Side-chain substitutions in an antibody Fv directed at FKBP1A

A lone tryptophan lay at the floor of the target site, a hydrophobic pocket in the peptidyl-prolyl cis-trans isomerase FKBP1A. Variants of an antibody Fv were ranked against this target, each made from and compared with the best design so far, termed the baseline. All structures and binding effects came from computation, and none was measured.

Target sequence: MGVQVETITEGDGRTFPKKGQTVVVHYVGSLENGKKFDSSRDRNKPFKFIIGRCEVIRGWEEGVAQMSVGQRARLTCSPDFAYGATGHPGIIPPNATLTFDVELLRLE

Starting Fv: VH: QVQLVQSGAEVKKPGASVKVSCKAFGYNDFFSTIHWVRQAPGQGLEWVGWINPDSGDTNYAQKFQGRVTMTRDTSISTAYMELSRLRSDDTAVYYCARDHVLGLFKTIWGQGTMVTVSS VL: DIQMTQSPSSVSASVGDRVTIACRASESLNNDLNWYQQRPGKAPQLLIYATSHLKSGVPSRFSGSGSGTDFTLTINSLQPEDFATYYCQQRDRNRLTFGGGTKLEIK

Structure prediction before any mutation:
């Protein structure tokens, strides 16, 4: 299990996130049954995080690191690469597999 | 920037109820859990409960079961905590906090609402 | 519910000192343990997440460590702005549980 990265739209194929960089993305997160639980696109505001700092779930740490700038991909995160047996209060049930539609907009 | 702005201070008599509001500004994140945490003067932080503003689901600390009700109005991005049958030991600052579903460290706190219960 | 016990409840220290604050959980945690700083009249602010990771902008004099039931916050070379109350907080359950707090006062 882990994270599976399936390309929707190719990126530049050469500019990849490095540990310590700020990553800027748009995303839509869904439960395995297709129910959306979060979306930066609905907020019309990109999400930022520093890669390599454990600021996001492990599936994102490893999955987004495989993406180049401009790429849009589907990340499928097994529970141990997401929220595990704990879940996230009121939003993510225990032992949930999560699917994310992620677009890597830029690095800063 | 996302901000949580809470309603103003309240002074109540024992036996009354109080309803504290928590409004999100910047952008709406209806999919983030809203926690309520209180702090009596000179005391530590005490979790009251959470609400999922999308589903309306709640979970309350045992101590507050039967006296607390958490609701929300998604049209104005506002969460509420109502505490009934107030007593003097409910005197505290009440904070709302947004627990971002994706950003594990991106919990944002409101400024706090002082509720004073005195006879 | 998991109980979080902090010690000491207060510490009197001088600028430049090294201070260590302990947090013990009643059950083993999965290292999803946070540390918060709270200045008087202000909301708590996150310092350390996932036991040992500094939030962006937090000075390197702060560090966290631990596993299982025993966790520590260390502040090296105290600065005037570090005099505040510190709380540990667990999040690996479907609830927020806080330690009782440690008030750090200027000697």
């Amino acid at each position: 299990m882990g994270v599976q990265v399936e390309t929707i739209t190719e990126g530049d194929g050469r500019t990849f996130p490095k540990k310590g960089q700020t990553v800027v993305v748009h995303y839509v997160g869904s439960l395995e049954n297709g129910k959306k639980f979060d979306s930066s696109r609905d907020r019309n505001k990109p999400f930022k995080f520093i890669i390599g700092r454990c600021e996001v779930i492990r599936g994102w740490e490893e999955g987004v690191a495989q993406m180049s700038v401009g790429q849009r991909a589907r990340l499928t995160c097994s529970p141990d690469f997401a929220y595990g047996a704990t879940g996230h209060p009121g939003i993510i049930p225990p032992n949930a597999t999560l699917t994310f539609d992620v677009e890597l907009l830029r690095l800063e | 920037q996302v901000q949580l702005v809470q309603s103003g201070a309240e002074v109540k008599k024992p036996g009354a109820s109080v309803k504290v509001s928590c409004k999100a500004f910047g952008y709406n994140d209806f999919f983030s859990t809203i926690h309520w945490v209180r702090q009596a003067p000179g005391q530590g932080l005490e979790w009251v409960g959470w609400i999922n503003p999308d589903s309306g689901d709640t979970n309350y600390a045992q101590k507050f079961q039967g006296r607390v009700t958490m609701t929300r109005d998604t049209s104005i991005s506002t969460a509420y905590m109502e505490l009934s049958r107030l007593r003097s030991d409910d005197t505290a600052v009440y904070y709302c906090a947004r627990d971002h579903v994706l950003g594990l460290f991106k919990t944002i706190w409101g400024q706090g609402t002082m509720v004073t219960v005195s006879s | 519910d998991i109980q979080m016990t902090q010690s000491p409840s207060s510490v009197s220290a001088s600028v430049g000192d090294r201070v260590t604050i302990a947090c013990r959980a009643s059950e083993s945690l999965n290292n999803d343990l946070n540390w918060y700083q709270q200045r008087p009249g202000k909301a708590p602010q996150l310092l350390i997440y996932a036991t040992s990771h500094l939030k962006s902008g937090v000075p390197s004099r702060f560090s966290g460590s631990g596993s299982g039931t025993d966790f520590t916050l260390t502040i090296n070379s105290l600065q005037p702005e570090d005099f505040a109350t510190y709380y540990c907080q667990q999040r690996d359950r479907n609830r927020l549980t806080f330690g009782g707090g440690t008030k750090l006062e200027i000697k």

Residues were numbered sequentially along each chain, not by an antibody scheme. In the starting model, heavy-chain Val101, Leu102 and Leu104 of CDR-H3 occupied the pocket, with Leu102 reaching target Trp60. CDR-H1 lay along a charged rim formed by target Asp38, Arg43 and Lys45, while heavy-chain Thr33, Trp50 and Asn52 met the target loop bearing Pro89 and Gly90.

Step 1. Following heavy-chain Tyr27Glu, the target was predicted to be bound about as well as by the baseline. The CDR-H1 tyrosine had rested against target Arg43 and Lys45, whereas glutamate met only Lys45, and heavy-chain Lys106 left target Phe47. The ring therefore seemed dispensable, but the baseline was retained.

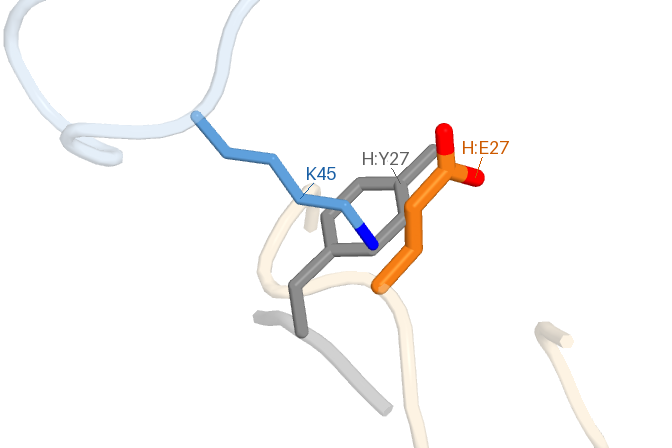
Heavy-chain Tyr27Glu beside target Lys45, with the old side chain gray, the new one orange and the target's residues blue. In every panel, a dashed line is a polar contact in that particular model; the text follows the consensus of the predictions, so the two can differ.

Step 2. Heavy-chain Tyr27Trp and Phe105Pro were together expected to lower affinity. Tyr27 had contacted target Arg43 and Lys45, and Phe105 target Glu55, but the variant could not be placed reliably. Proline may have distorted CDR-H3, although the two effects were not separable. Neither substitution was kept.

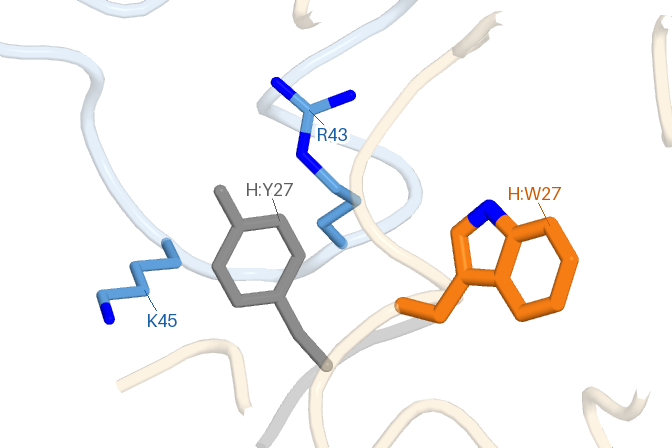
Heavy-chain Tyr27Trp with target Arg43 and Lys45.

Step 3. Given heavy-chain Lys106Asn and light-chain Asp92Gly, the variant was expected to fall short of the baseline in binding, and it was set aside. The lysine had lain against target Phe47, while the CDR-L3 aspartate only grazed target Thr86. Without a dependable model of the new complex, the cause remained open.

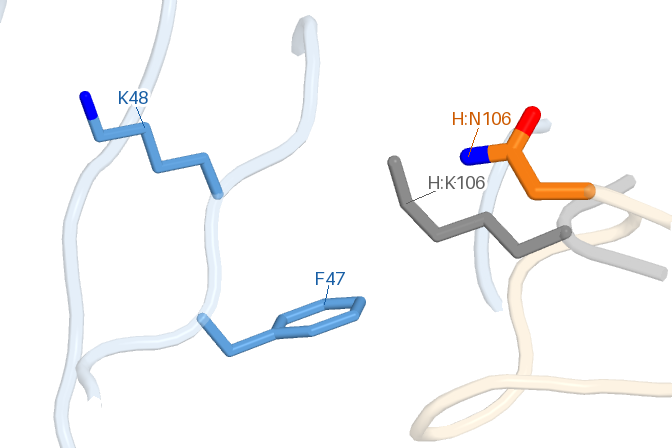
Heavy-chain Lys106Asn with target Phe47 and Lys48.

Step 4. When heavy-chain Phe31Asn and Asn52Gln were introduced, the predicted verdict for binding was improvement. Phe31 had merely brushed target Phe37, Asp38 and Ile91, whereas Asn31 settled against Asp38, plausibly a better neighbor for an amide than for a ring. In CDR-H2, the longer Gln52 gave up a hydrogen bond to the backbone of target Gly90 but touched both Gly90 and Ile91. The pair shared the credit and entered the baseline.

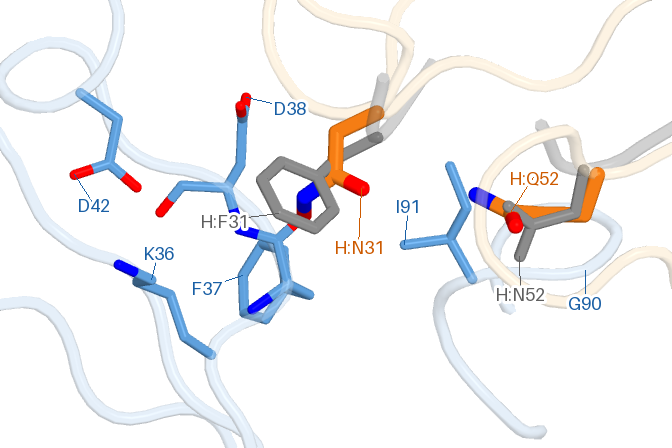
Heavy-chain Phe31Asn and Asn52Gln with target Phe37, Asp38, Gly90 and Ile91.

Step 5. With heavy-chain His100Val and Phe105Ile, the binder was predicted to grip the target far worse. His100 had only skimmed target Phe47 and His88, and Phe105 had leaned on target Glu55. The new contacts were uncertain, but β-branched residues on either side of the pocket-filling segment may have altered its shape. The baseline stood.

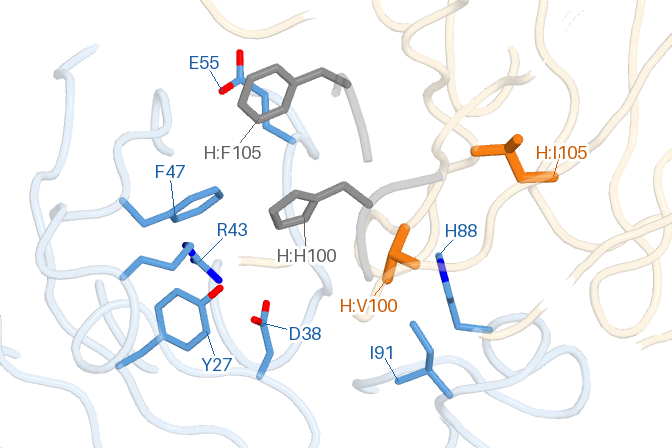
Heavy-chain His100Val and Phe105Ile with target Phe47, Glu55 and His88.

Step 6. For the heavy-chain Asp29Tyr variant, binding was expected to decrease relative to the baseline. Although close to the like charge of target Asp38, the aspartate had formed a salt bridge with target Arg43. A bulky, neutral tyrosine could not supply that pairing and perhaps crowded the rim. No trustworthy arrangement emerged, and aspartate was kept.

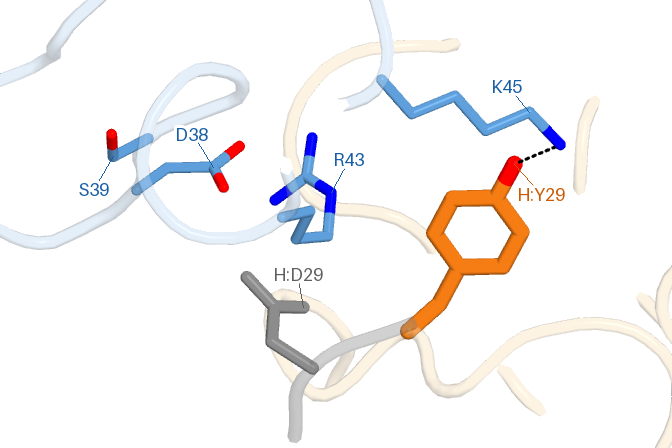
Heavy-chain Asp29Tyr with target Asp38, Arg43 and Lys45.

Step 7. Following heavy-chain Phe30Thr, the target was predicted to be bound far better than by the baseline. The phenylalanine had made no lasting contact, whereas threonine rested on target Phe47. New hydrogen bonds also joined the backbones of heavy-chain Asn28 and Asp29 to target Arg43, and that of heavy-chain Asn31 to target Asp38. The smaller residue apparently let the whole loop seat against the rim, and it was carried forward.

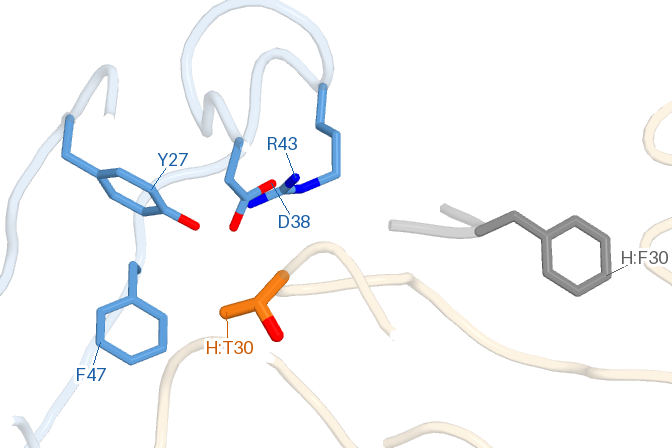
Heavy-chain Phe30Thr with target Tyr27, Asp38, Arg43 and Phe47.

Step 8. Heavy-chain Asp29Ser was expected to lower affinity sharply. In this baseline, Asp29 lay against target Phe47 and hydrogen-bonded through its backbone to target Tyr27 and Arg43. Serine scarcely reached target Asp38 and Arg43, and heavy-chain Asn28 lost its bond to Arg43. Aspartate, which stayed, thus seemed to hold the surrounding backbone in position.

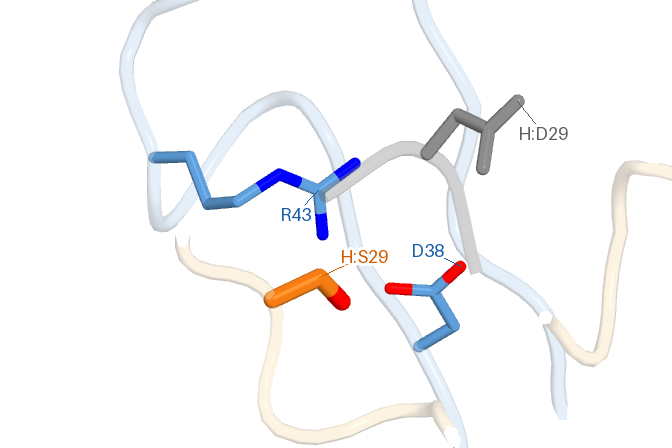
Heavy-chain Asp29Ser with target Asp38 and Arg43.

Step 9. Given light-chain Arg95Gly, the variant was expected to surpass the baseline in binding, and it became the new baseline. The CDR-L3 arginine had no persistent partner on the target, and glycine made only glancing contact with target Pro89. These contacts did not explain the gain, though removing bulk or charge may have helped.

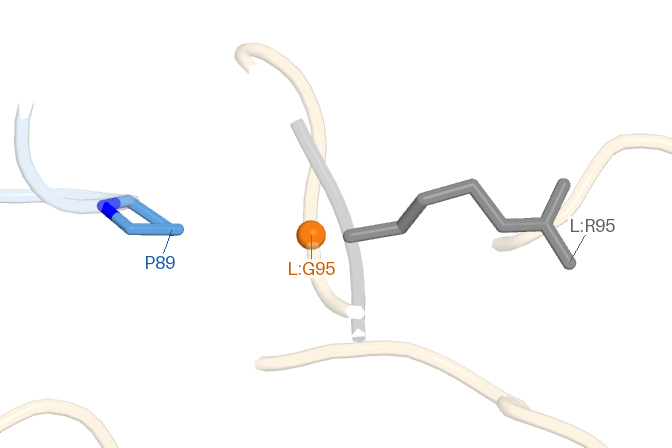
Light-chain Arg95Gly with target Pro89.

Step 10. When heavy-chain Val101Lys was introduced, the predicted verdict for binding was severe impairment. Valine had nestled among target Phe37, Asp38, His88, Ile91 and Ile92, with its backbone hydrogen-bonded to target Tyr83. The variant found no convincing placement, probably because this largely apolar recess disfavored a long, charged side chain. Valine was retained.

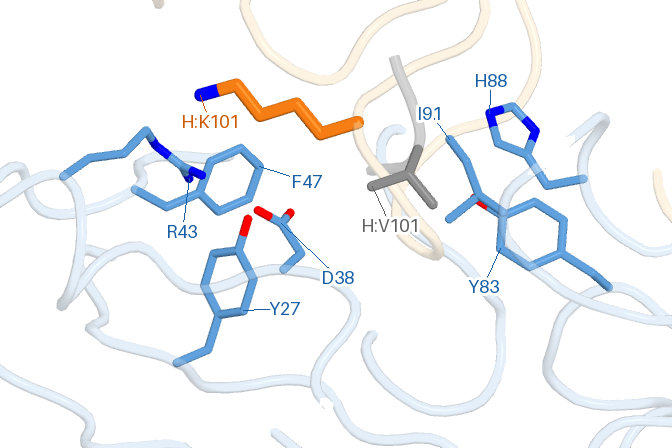
Heavy-chain Val101Lys with target Asp38, Tyr83, His88 and Ile91.

Step 11. With heavy-chain Leu102Glu and Phe105Tyr, the modelled grip on the target was far weaker. Leucine had sat among target Tyr27, Phe47 and Trp60, and phenylalanine against target Glu55; their replacements could not be located with confidence. Burying a carboxylate among aromatic rings was the likelier penalty, although it was not tested alone. Both substitutions were dropped.

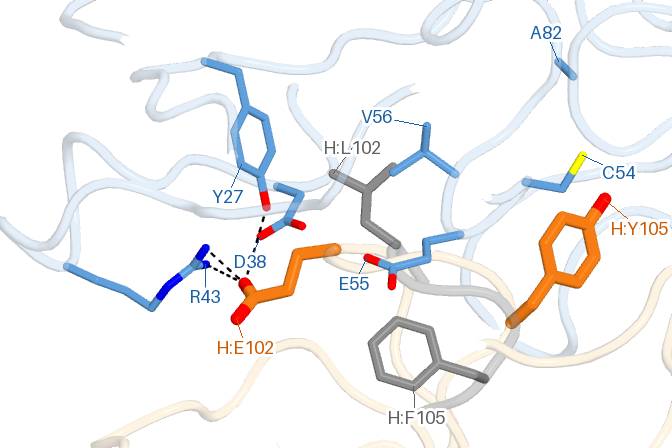
Heavy-chain Leu102Glu and Phe105Tyr with target Tyr27, Cys54, Glu55 and Val56.

Step 12. Once heavy-chain Thr33His and light-chain Arg93Tyr were combined, binding was expected to stay about level with the baseline. His33 preserved the hydrogen bond to the backbone of target Pro89 but shifted its packing to Gly90 and Ile91. Where Arg93 had met only target Pro94, Tyr93 lay along Gly90 through Pro94 and bonded backbone to backbone with target Thr86 and Gly90. Heavy-chain Trp50 and Gln52 lost contacts with the same loop, perhaps offsetting these gains, and the baseline was unchanged.

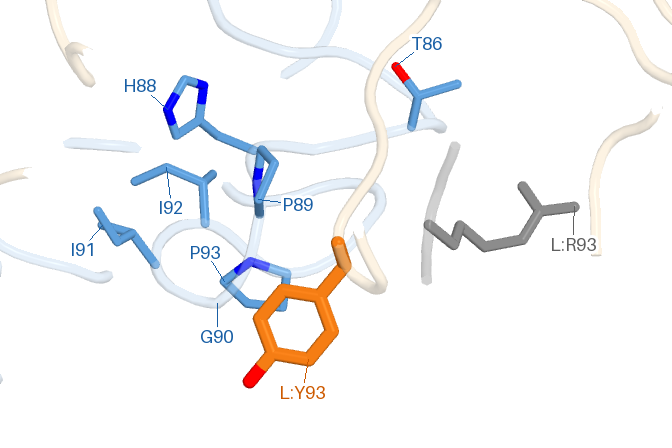
Light-chain Arg93Tyr with target Thr86 and His88 through Pro93.

Step 13. Following heavy-chain Asp29Val and Val101Thr, the target was predicted to be bound far worse. Val29 lost the aspartate's hold on target Arg43 and Phe47, and neighboring CDR-H1 contacts lapsed too. Thr101, similar to valine in shape but polar, kept only target Ile91 and lost the backbone bond to Tyr83. Either change could have been costly, and neither was adopted.

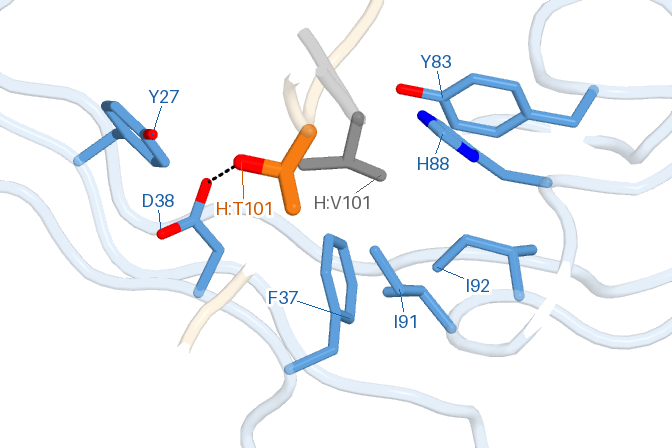
Heavy-chain Val101Thr with target Phe37, Tyr83, His88, Ile91 and Ile92.

Step 14. Heavy-chain Tyr27Gln and Thr33Asn were expected to leave affinity essentially intact. Gln27 stayed against target Lys45 and added a hydrogen bond to it through its own backbone. Asn33 gave up threonine's packing against target Pro89 but kept the hydrogen bond, while heavy-chain Gln52 left target Gly90. Both positions appeared to tolerate amides, and the baseline remained.

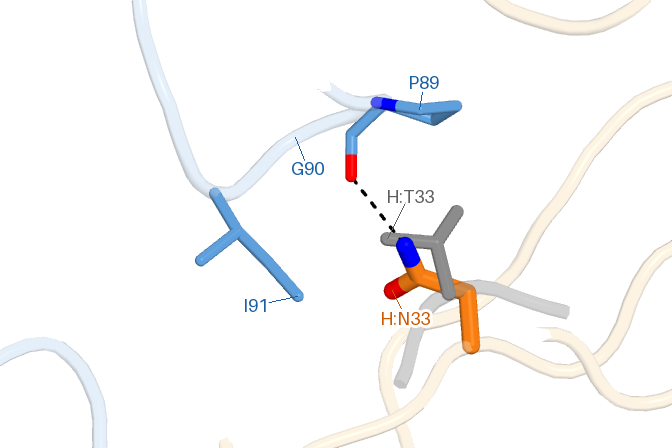
Heavy-chain Thr33Asn with target Pro89, Gly90 and Ile91.

Step 15. Given heavy-chain Thr30Pro and Thr33Val, the variant was expected to fall far short of the baseline in binding, and it was discarded. Pro30 lost contact with target Phe47, and the backbone bonds from heavy-chain Asp29 and Asn31 to the rim disappeared. Val33 still touched target Pro89 but lacked a hydroxyl to bond with it. Loop distortion, the missing hydroxyl or both may have been responsible.

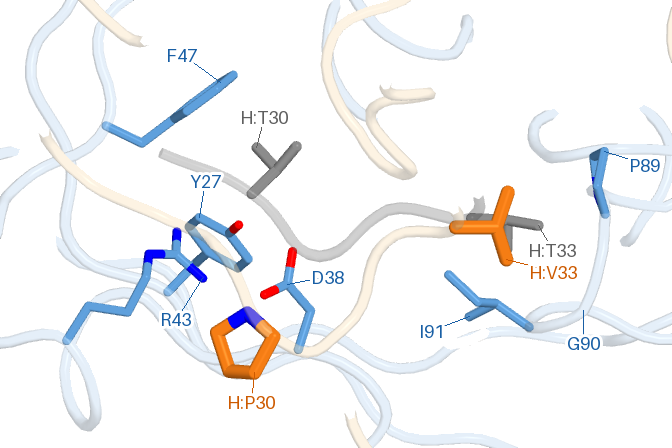
Heavy-chain Thr30Pro and Thr33Val with target Asp38, Arg43, Phe47 and Pro89.

Step 16. When heavy-chain Leu102Met and Gly103Lys were introduced, the computed verdict for binding was improvement. Methionine kept leucine's contacts with target Tyr27, Phe47 and Trp60 and also reached Phe100, as might suit a longer, flexible apolar chain. Lys103 exchanged glycine's backbone bond with target Glu55 for packing against Phe47 and a hydrogen bond to the backbone of target Lys48. Heavy-chain Leu104 gained contact with target Cys54 and Ile57, heavy-chain Val101 traded packing on target Phe37 for Tyr83, and heavy-chain His35 left target Pro89. The pair was adopted, with its separate contributions unresolved.

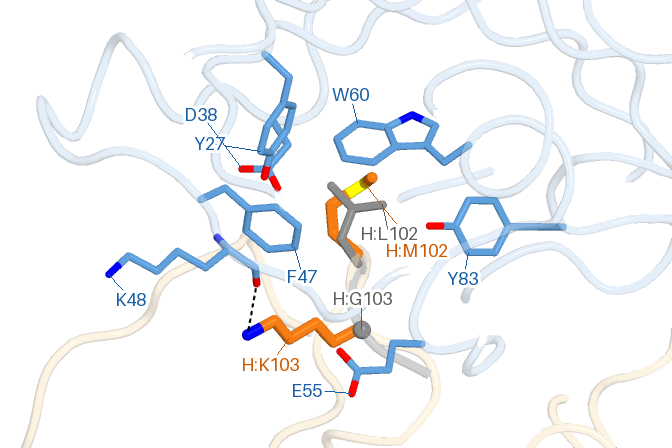
Heavy-chain Leu102Met and Gly103Lys with target Tyr27, Phe47, Lys48, Glu55 and Trp60.

Step 17. With heavy-chain Val101Asp, the binder was predicted to grip the target far worse. Valine had been enclosed by target Asp38, Tyr83, His88, Ile91 and Ile92. The variant gave no reliable complex, presumably because its carboxylate would have been buried beside the like charge of Asp38. The baseline was kept.

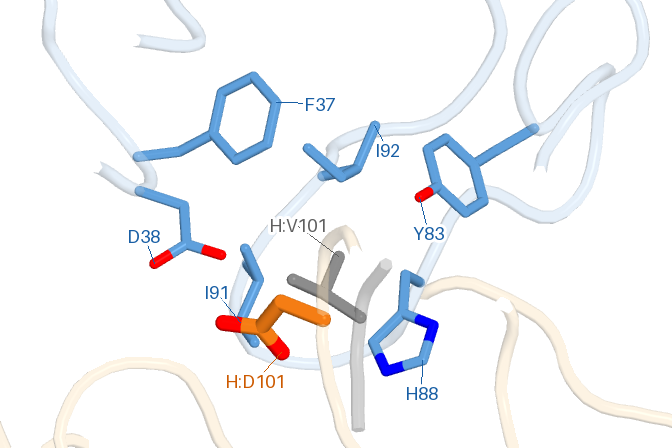
Heavy-chain Val101Asp with target Asp38, Tyr83, His88, Ile91 and Ile92.

The best design overall was that of step 16, which carried heavy-chain Phe30Thr, Phe31Asn, Asn52Gln, Leu102Met and Gly103Lys with light-chain Arg95Gly. It was predicted to bind far better than the start, and its interface was modelled with confidence.

Final Fv: VH: QVQLVQSGAEVKKPGASVKVSCKAFGYNDTNSTIHWVRQAPGQGLEWVGWIQPDSGDTNYAQKFQGRVTMTRDTSISTAYMELSRLRSDDTAVYYCARDHVMKLFKTIWGQGTMVTVSS VL: DIQMTQSPSSVSASVGDRVTIACRASESLNNDLNWYQQRPGKAPQLLIYATSHLKSGVPSRFSGSGSGTDFTLTINSLQPEDFATYYCQQRDRNGLTFGGGTKLEIK

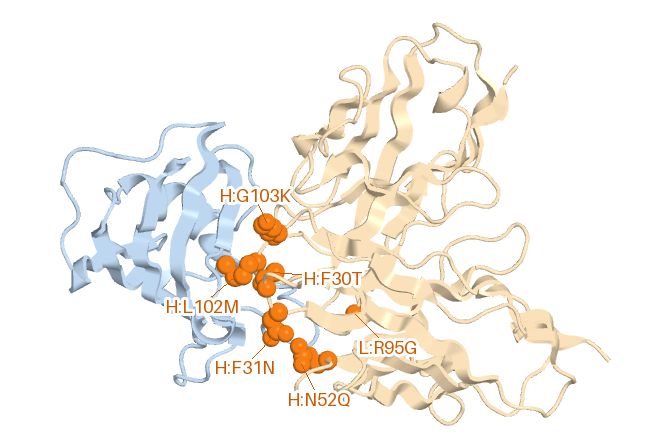
The whole final complex, with the target pale blue, the binder pale orange and the side chains that differ from the start as orange spheres.

Taken together, the predictions favored an apolar CDR-H3 core in the pocket: compact heavy-chain Val101 beside target Ile91 and Ile92, Met102 against target Trp60, and Leu104 along target Cys54 to Ile57. Charge was accommodated at heavy-chain position 103, where lysine could reach the target backbone. At the rim, they favored heavy-chain Asp29 followed by the small polar Thr30 and Asn31, with the loop backbone bonded to target Arg43 and Asp38. Near target Pro89 and Gly90, the preferred design had a hydrogen-bond donor at heavy-chain position 33, heavy-chain Trp50 and Gln52, and light-chain Gly95. Heavy-chain position 27 accepted glutamate or glutamine without gain.

Within the heavy chain, the predictions disfavored charge at position 101 and every tested replacement of Asp29. On the weaker evidence of paired substitutions, they also argued against proline at 30, valine at 33, threonine at 101, glutamate at 102 and the loss of Phe105.